The target is the COMM domain of COMM domain-containing protein 7 from Dictyostelium discoideum: QVLDMQWRFGVTTSSSEFTKSNTTGSTFLQLKLVLDKGNNIKEDVHMELTLPQFYEFLKEMQSAKASLEYFN

We began with this helical minibinder of 92 residues: SVSRYAELFAYALSRSSPETIIRSLRNAERQYDETEPNPEERVAYRHLLVAIVAFAERQGVDSSELLREGRRLFRKFGGDDEEFDRLYREFQ

The predicted pose of the binder on its target:
């Protein structure tokens, strides 16, 4: 299950380390999920997505749901 | 990959209580307040928010409280109820 979820957009200025080569004028999402995998095992999943990748992420989330429906 | 992460997120949401999802949205609200997103970023916030709320409903893990909180945040992120309903239906 989801224990925590943090999401914010990357800063394209003020920090050169954070604005690496793929941030030239692009907005991107930082997503952190803290998942409970059972037996007190937690996993942190970190993602940095450009806007095109973010919309791909949403599409894939929608498709995963449709696939589950087909396996009835 | 993006596909694998999307599957993990969807699965994790399907196993979560509405209260846990609401808490996670409030953590995201704090991030929103701290970063003051630009209009393009606010659009992405709204899309992710609707995806989470719509997914929760289709998986049977929603509540009236989650929907109410989702609409509140959607408005805060610069949207309105008509846009929320449209995106919600498209995610269905």
């Amino acid at each position: 299950q989801v224990l925590d979820m943090q999401w914010r957009f990357g800063v394209t200025t003020s920090s050169s380390e954070f604005t690496k080569s793929n941030t030239t004028g692009s907005t991107f999402l930082q997503l952190k999920l803290v998942l409970d995998k059972g037996n007190n095992i937690k996993e942190d999943v970190h993602m940095e997505l450009t806007l095109p990748q973010f919309y791909e992420f949403l599409k894939e989330m929608q498709s995963a749901k449709a696939s589950l429906e087909y396996f009835n | 990959s993006v596909s694998r992460y999307a599957e993990l997120f969807a699965y994790a949401l399907s196993r979560s209580s509405p209260e846990t999802i609401i808490r996670s949205l409030r953590n995201a609200e704090r991030q929103y307040d701290e970063t003051e997103p630009n209009p393009e970023e606010r659009v992405a916030y709204r899309h992710l928010l609707v995806a989470i709320v719509a997914f929760a409903e289709r998986q049977g893990v929603d509540s009236s409280e989650l929907l109410r909180e989702g609409r509140r945040l959607f408005r805060k992120f610069g949207g309105d109820d008509e846009e929320f309903d449209r995106l919600y239906r498209e995610f269905q």

The site has a strand side, with target M5, W7, F9 and L33, and a helical side, with target F54, F57 and M61. At the start, binder helix 1 lay across target L33, F57 and M61, helix 2 ran along target L3 to R8, and helix 3 covered target W7, F9 and F54. Both chains have a V2 and an F9, so I will always mark the target's residues; all others are the binder's.

Every structure and binding effect here was computed, and none was measured.

The first design, Q31->Y with A44->M, ranked about level with the start. Y31 kept the contact with target R8 and added a hydrogen bond, while M44 reached beyond target F9 and F54 to T27 and L51. The extra contact brought no net gain, so the starting design remained the current lead.

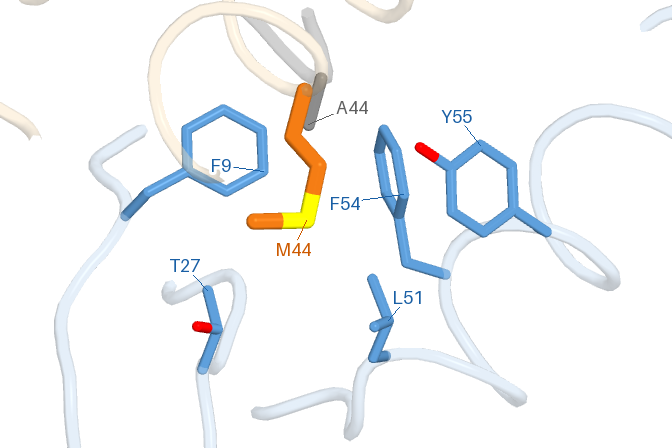
A44->M is shown with the old side chain in gray, the new one in orange, and target F9, T27, L51, F54 and Y55 in blue. Here and below, any dashes link polar atoms that lie close in one sampled model; the description keeps to bonds found in a majority of the models.

Next came A6->L, A12->Y and H47->K, which also tied with the current lead and were dropped. L6 met the same target residues as alanine had, Y12 spread from target V2 onto D4, M5 and L33, and K47 added target L58. But the binder shifted, and its V2 and S3 lost contacts on the helical side, perhaps offsetting those gains.

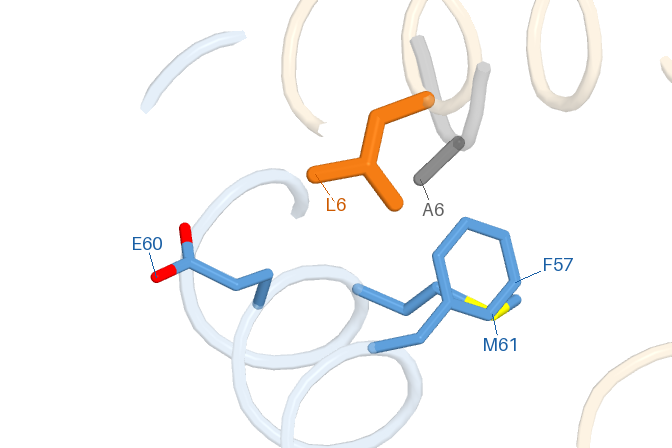
A6->L sits beside target F57, E60 and M61.

Pairing A28->F with A44->I left the ranking essentially unchanged. F28 touched target W7, just as alanine had, and I44 added target L51, while binder F9 slipped off target M5 and L33. Neither mutation was kept.

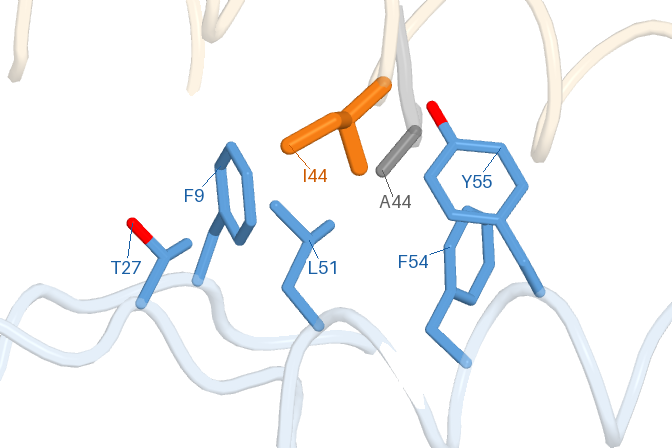
A44->I appears among target F9, T27, L51, F54 and Y55.

The design with E7->A, Y45->D and L48->M scored slightly above the start and became the current lead. In helix 3, Y45 had rested against target W7 and F9. D45 stayed against target F9 and hydrogen-bonded to target W7, whose indole NH suits a carboxylate partner. The flexible M48 retained leucine's contacts with target W7 and F54 and extended to target F9 and F57. Position 7 stayed peripheral. No single mutation can take the credit.

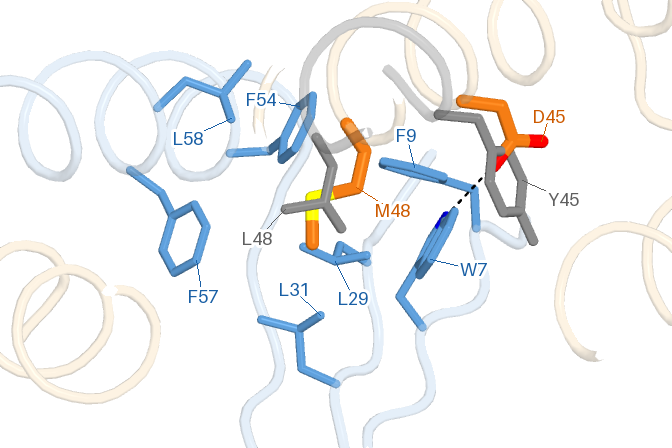
L48->M and Y45->D face target residues including W7, F9, F54 and F57.

F9->K, A44->V and A51->I were predicted to weaken binding greatly and were discarded. The complex could not be modelled reliably, so we have no new contacts to read. Binder F9 had nestled among target M5, L31, L33, F57 and M61. Placing a charge in that hydrophobic pocket is a plausible cause, though it was not tested alone.

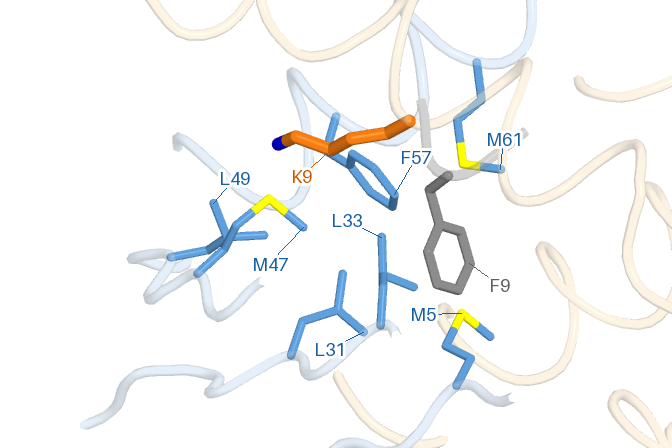
F9->K is drawn with target residues including M5, L31, L33, F57 and M61.

With Y5->P and T20->V, the design ranked slightly higher, and both were carried forward. Proline, which is often tolerated in a helix's first turn, held on to target M47 and F57 but gave up target L49. In helix 2, T20 had only grazed the strand, whereas the similarly sized, nonpolar valine settled against target L3 and D4, which may have helped.

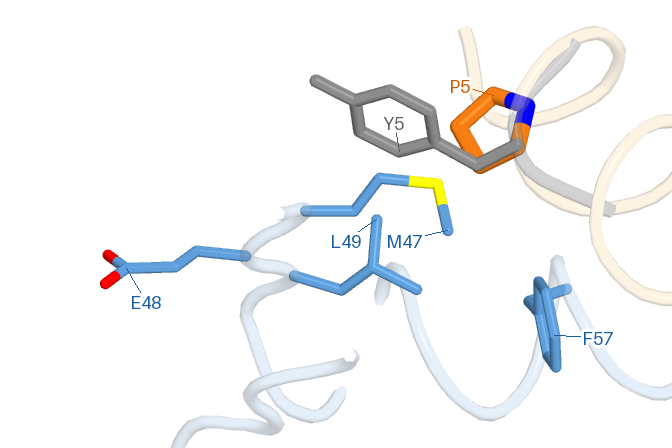
Y5->P lies near target M47, E48, L49 and F57.

L8->I, Y11->E and E41->I together scored below the current lead, which stayed in place. I8 lost target M47 and only brushed target L33, E11 let go of target L68, and I41 kept target F9 but not V11. Thinner packing may explain the result, but we cannot say which mutation was responsible.

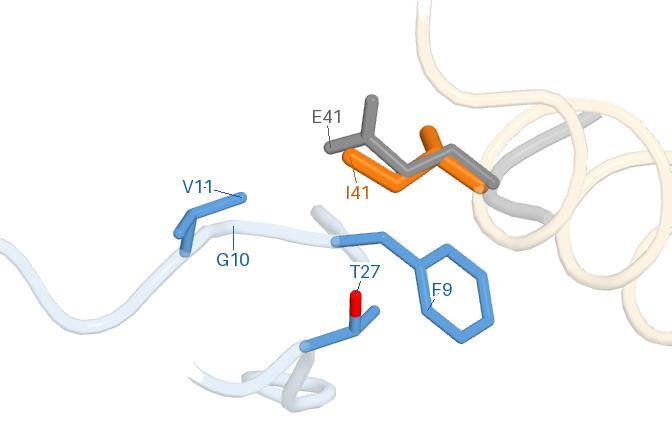
E41->I is shown with target F9, G10, V11 and T27.

The combination of S16->A, E41->I and S64->P was predicted to boost binding greatly, and it became the current lead. In the loop after helix 1, A16 made firmer contact with target V2 than serine had. I41 now lay against target F9, G10 and T27, an uncharged patch that plausibly suits isoleucine. P64, in helix 4, had no lasting contact with the target. Notice that E41->I had now appeared in both a losing and a winning design, so its companions evidently mattered.

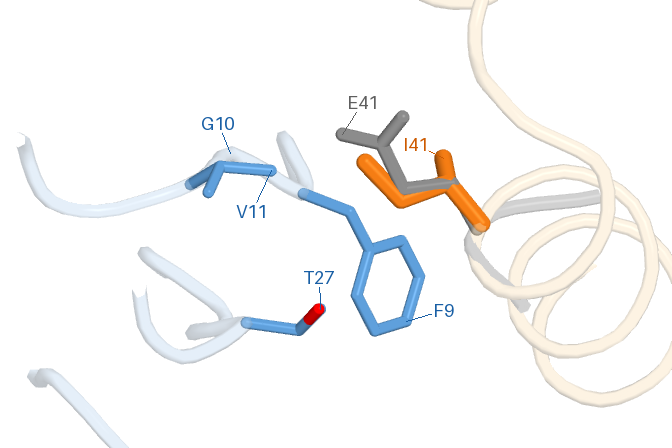
E41->I sits by target F9, G10, V11 and T27.

A12->L with V20->H ranked lower and was set aside. L12 added target L3 and L35 to alanine's contact with target L33, while H20 traded target L3 and D4 for target V2. Binder L8 and F9 each lost some packing, so the added bulk may have unsettled helix 1.

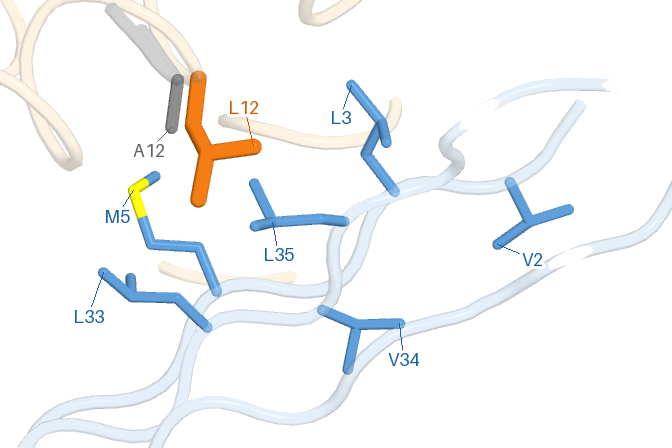
A12->L appears with target residues including L3, L33 and L35.

F9->L and A44->W were strongly disfavored by the calculation, and neither was retained. L9 kept only target L31 and F57 from the phenylalanine's pocket. W44 gained target T27, L51 and Y55 but lost target F54, and binder V2 left its place on the helical side. An underfilled pocket, crowding at position 44, or both could account for this.

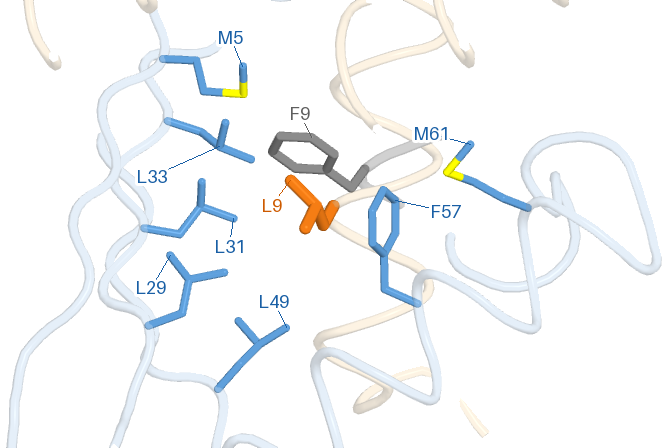
F9->L is drawn among target residues including M5, L31, L33, F57 and M61.

Then came Y11->E and F55->I, which ranked slightly higher and passed into the current lead. E11 touched target A66 and L68 as well as the tyrosine's partner, target F71, and I55 preserved the contact with target M61. Binder A6 and A10 also closed in on target M61, so a smaller residue at position 55 may have let helix 1 settle.

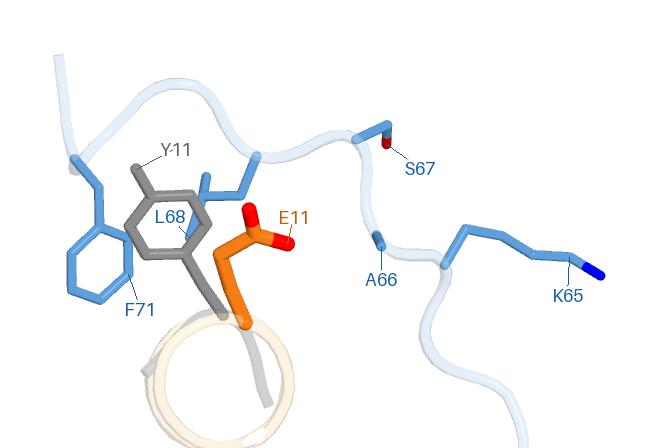
Y11->E lies beside target K65, A66, S67, L68 and F71.

F9->L with E90->Q was predicted to diminish binding, leaving the current lead unchanged. Q90, in helix 5, still hydrogen-bonded to target Q62, but L9 held only target F57, and binder V2 again lost its contacts. Seeing similar losses with a different partner mutation points toward the leucine, which probably cannot span the pocket as the aromatic ring does.

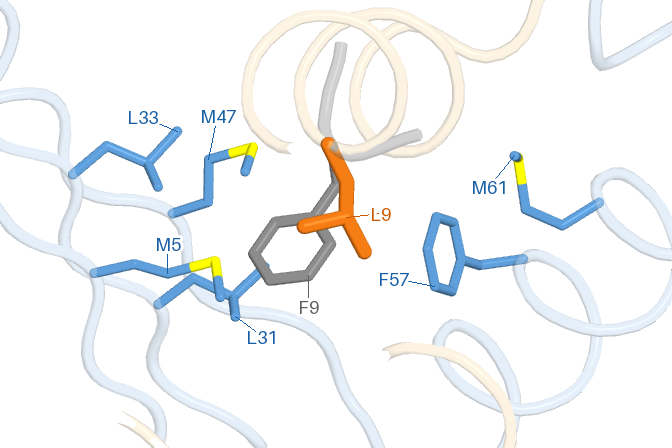
F9->L is shown with target M5, L31, L33, M47, F57 and M61.

L8->I and L73->V scored slightly above the current lead, and both were kept. L8 had leaned on target L33, Y70 and F71, whereas I8 only skimmed the surface. Position 73, in helix 4, made no stable target contact before or after. Binder L49 did gain target W7, but the contacts do not clearly explain this improvement.

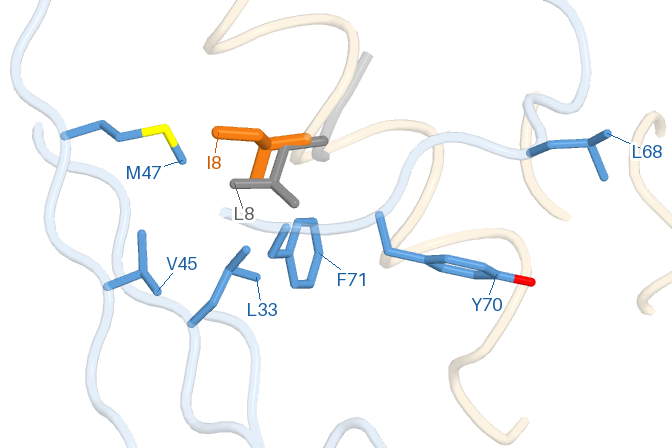
L8->I appears near target residues including L33, M47, Y70 and F71.

The design carrying F9->M and A12->M ranked lower and was not adopted. M9 retained most of the pocket but lost target L31, and M12 exchanged target L33 for target V2 and L35. This fits a preference for a ring at position 9 and a small residue at 12, although the two effects cannot be separated.

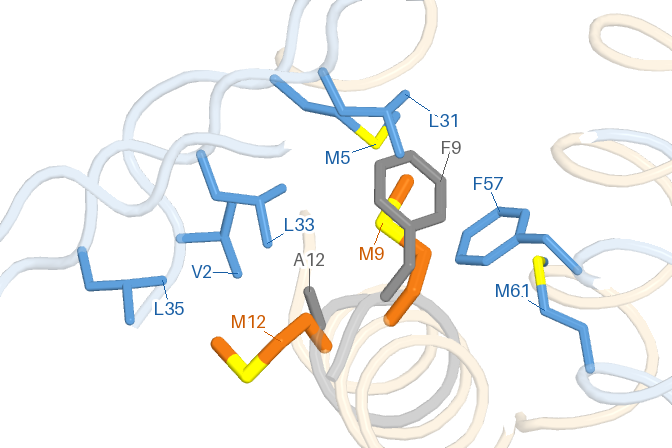
F9->M and A12->M are drawn with target V2, M5, L31, L33, L35, F57 and M61.

S3->A, R15->Q and D45->Y were predicted to weaken binding and were left behind. Positions 3 and 15 stayed at the fringe. The restored tyrosine swapped the hydrogen bond to target W7 for packing there and a hydrogen bond to the backbone of target F9. Meanwhile, binder S24 lost its bond to the backbone of target M5, and L25 lost target W7, suggesting that the larger side chain disturbed helix 2's fit.

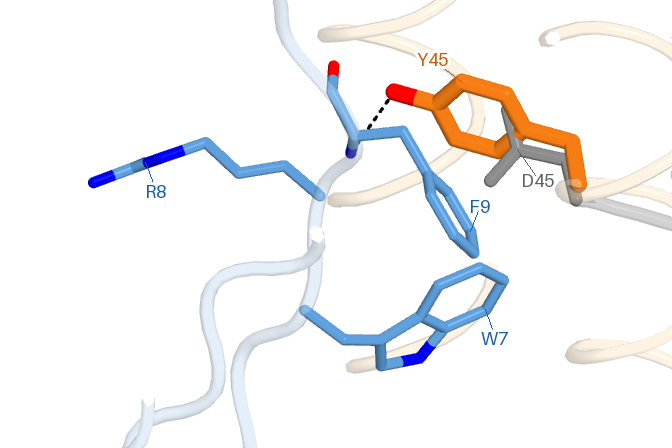
D45->Y sits beside target W7, R8 and F9.

The best design overall was thus the one that added L8->I and L73->V, on top of Y5->P, E7->A, Y11->E, S16->A, T20->V, E41->I, Y45->D, L48->M, F55->I and S64->P. It ranked far above the start, with a confidently predicted interface.

Here is its sequence: SVSRPAAIFAEALSRASPEVIIRSLRNAERQYDETEPNPEIRVADRHMLVAIVAIAERQGVDSPELLREGRRVFRKFGGDDEEFDRLYREFQ

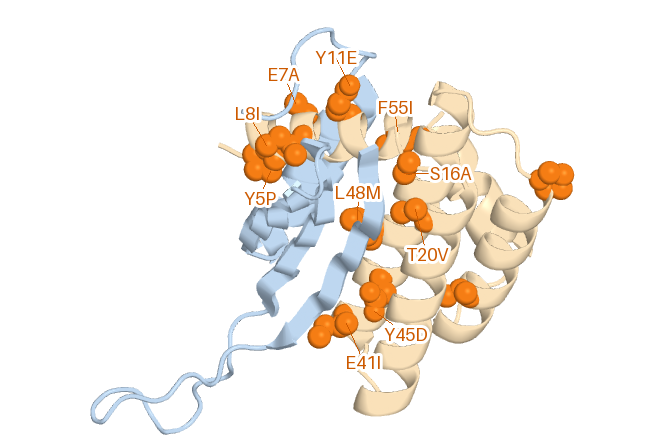
The final complex shows the target in pale blue, the binder in pale orange, and side chains that differ from the start as orange spheres.

So what does this target want? Mutations always came in groups, so each preference is an inference. The predictions favor phenylalanine at binder position 9, bridging target M5, L31 and L33 to target F57 and M61. In helix 3, they favor a flexible hydrophobic M48 against target W7, F54 and F57, a compact hydrogen-bond acceptor, D45, for target W7, and, in suitable company, I41 beside target F9. Along the strand, they favor small nonpolar residues at 16 and 20, with R23 and S24 bonding to the target's backbone.

They disfavor designs that replace binder F9 or pull binder V2 off the helical side. Extra bulk at 12 or 44 never featured in a design that ranked higher, so alanine remains the favored choice at both.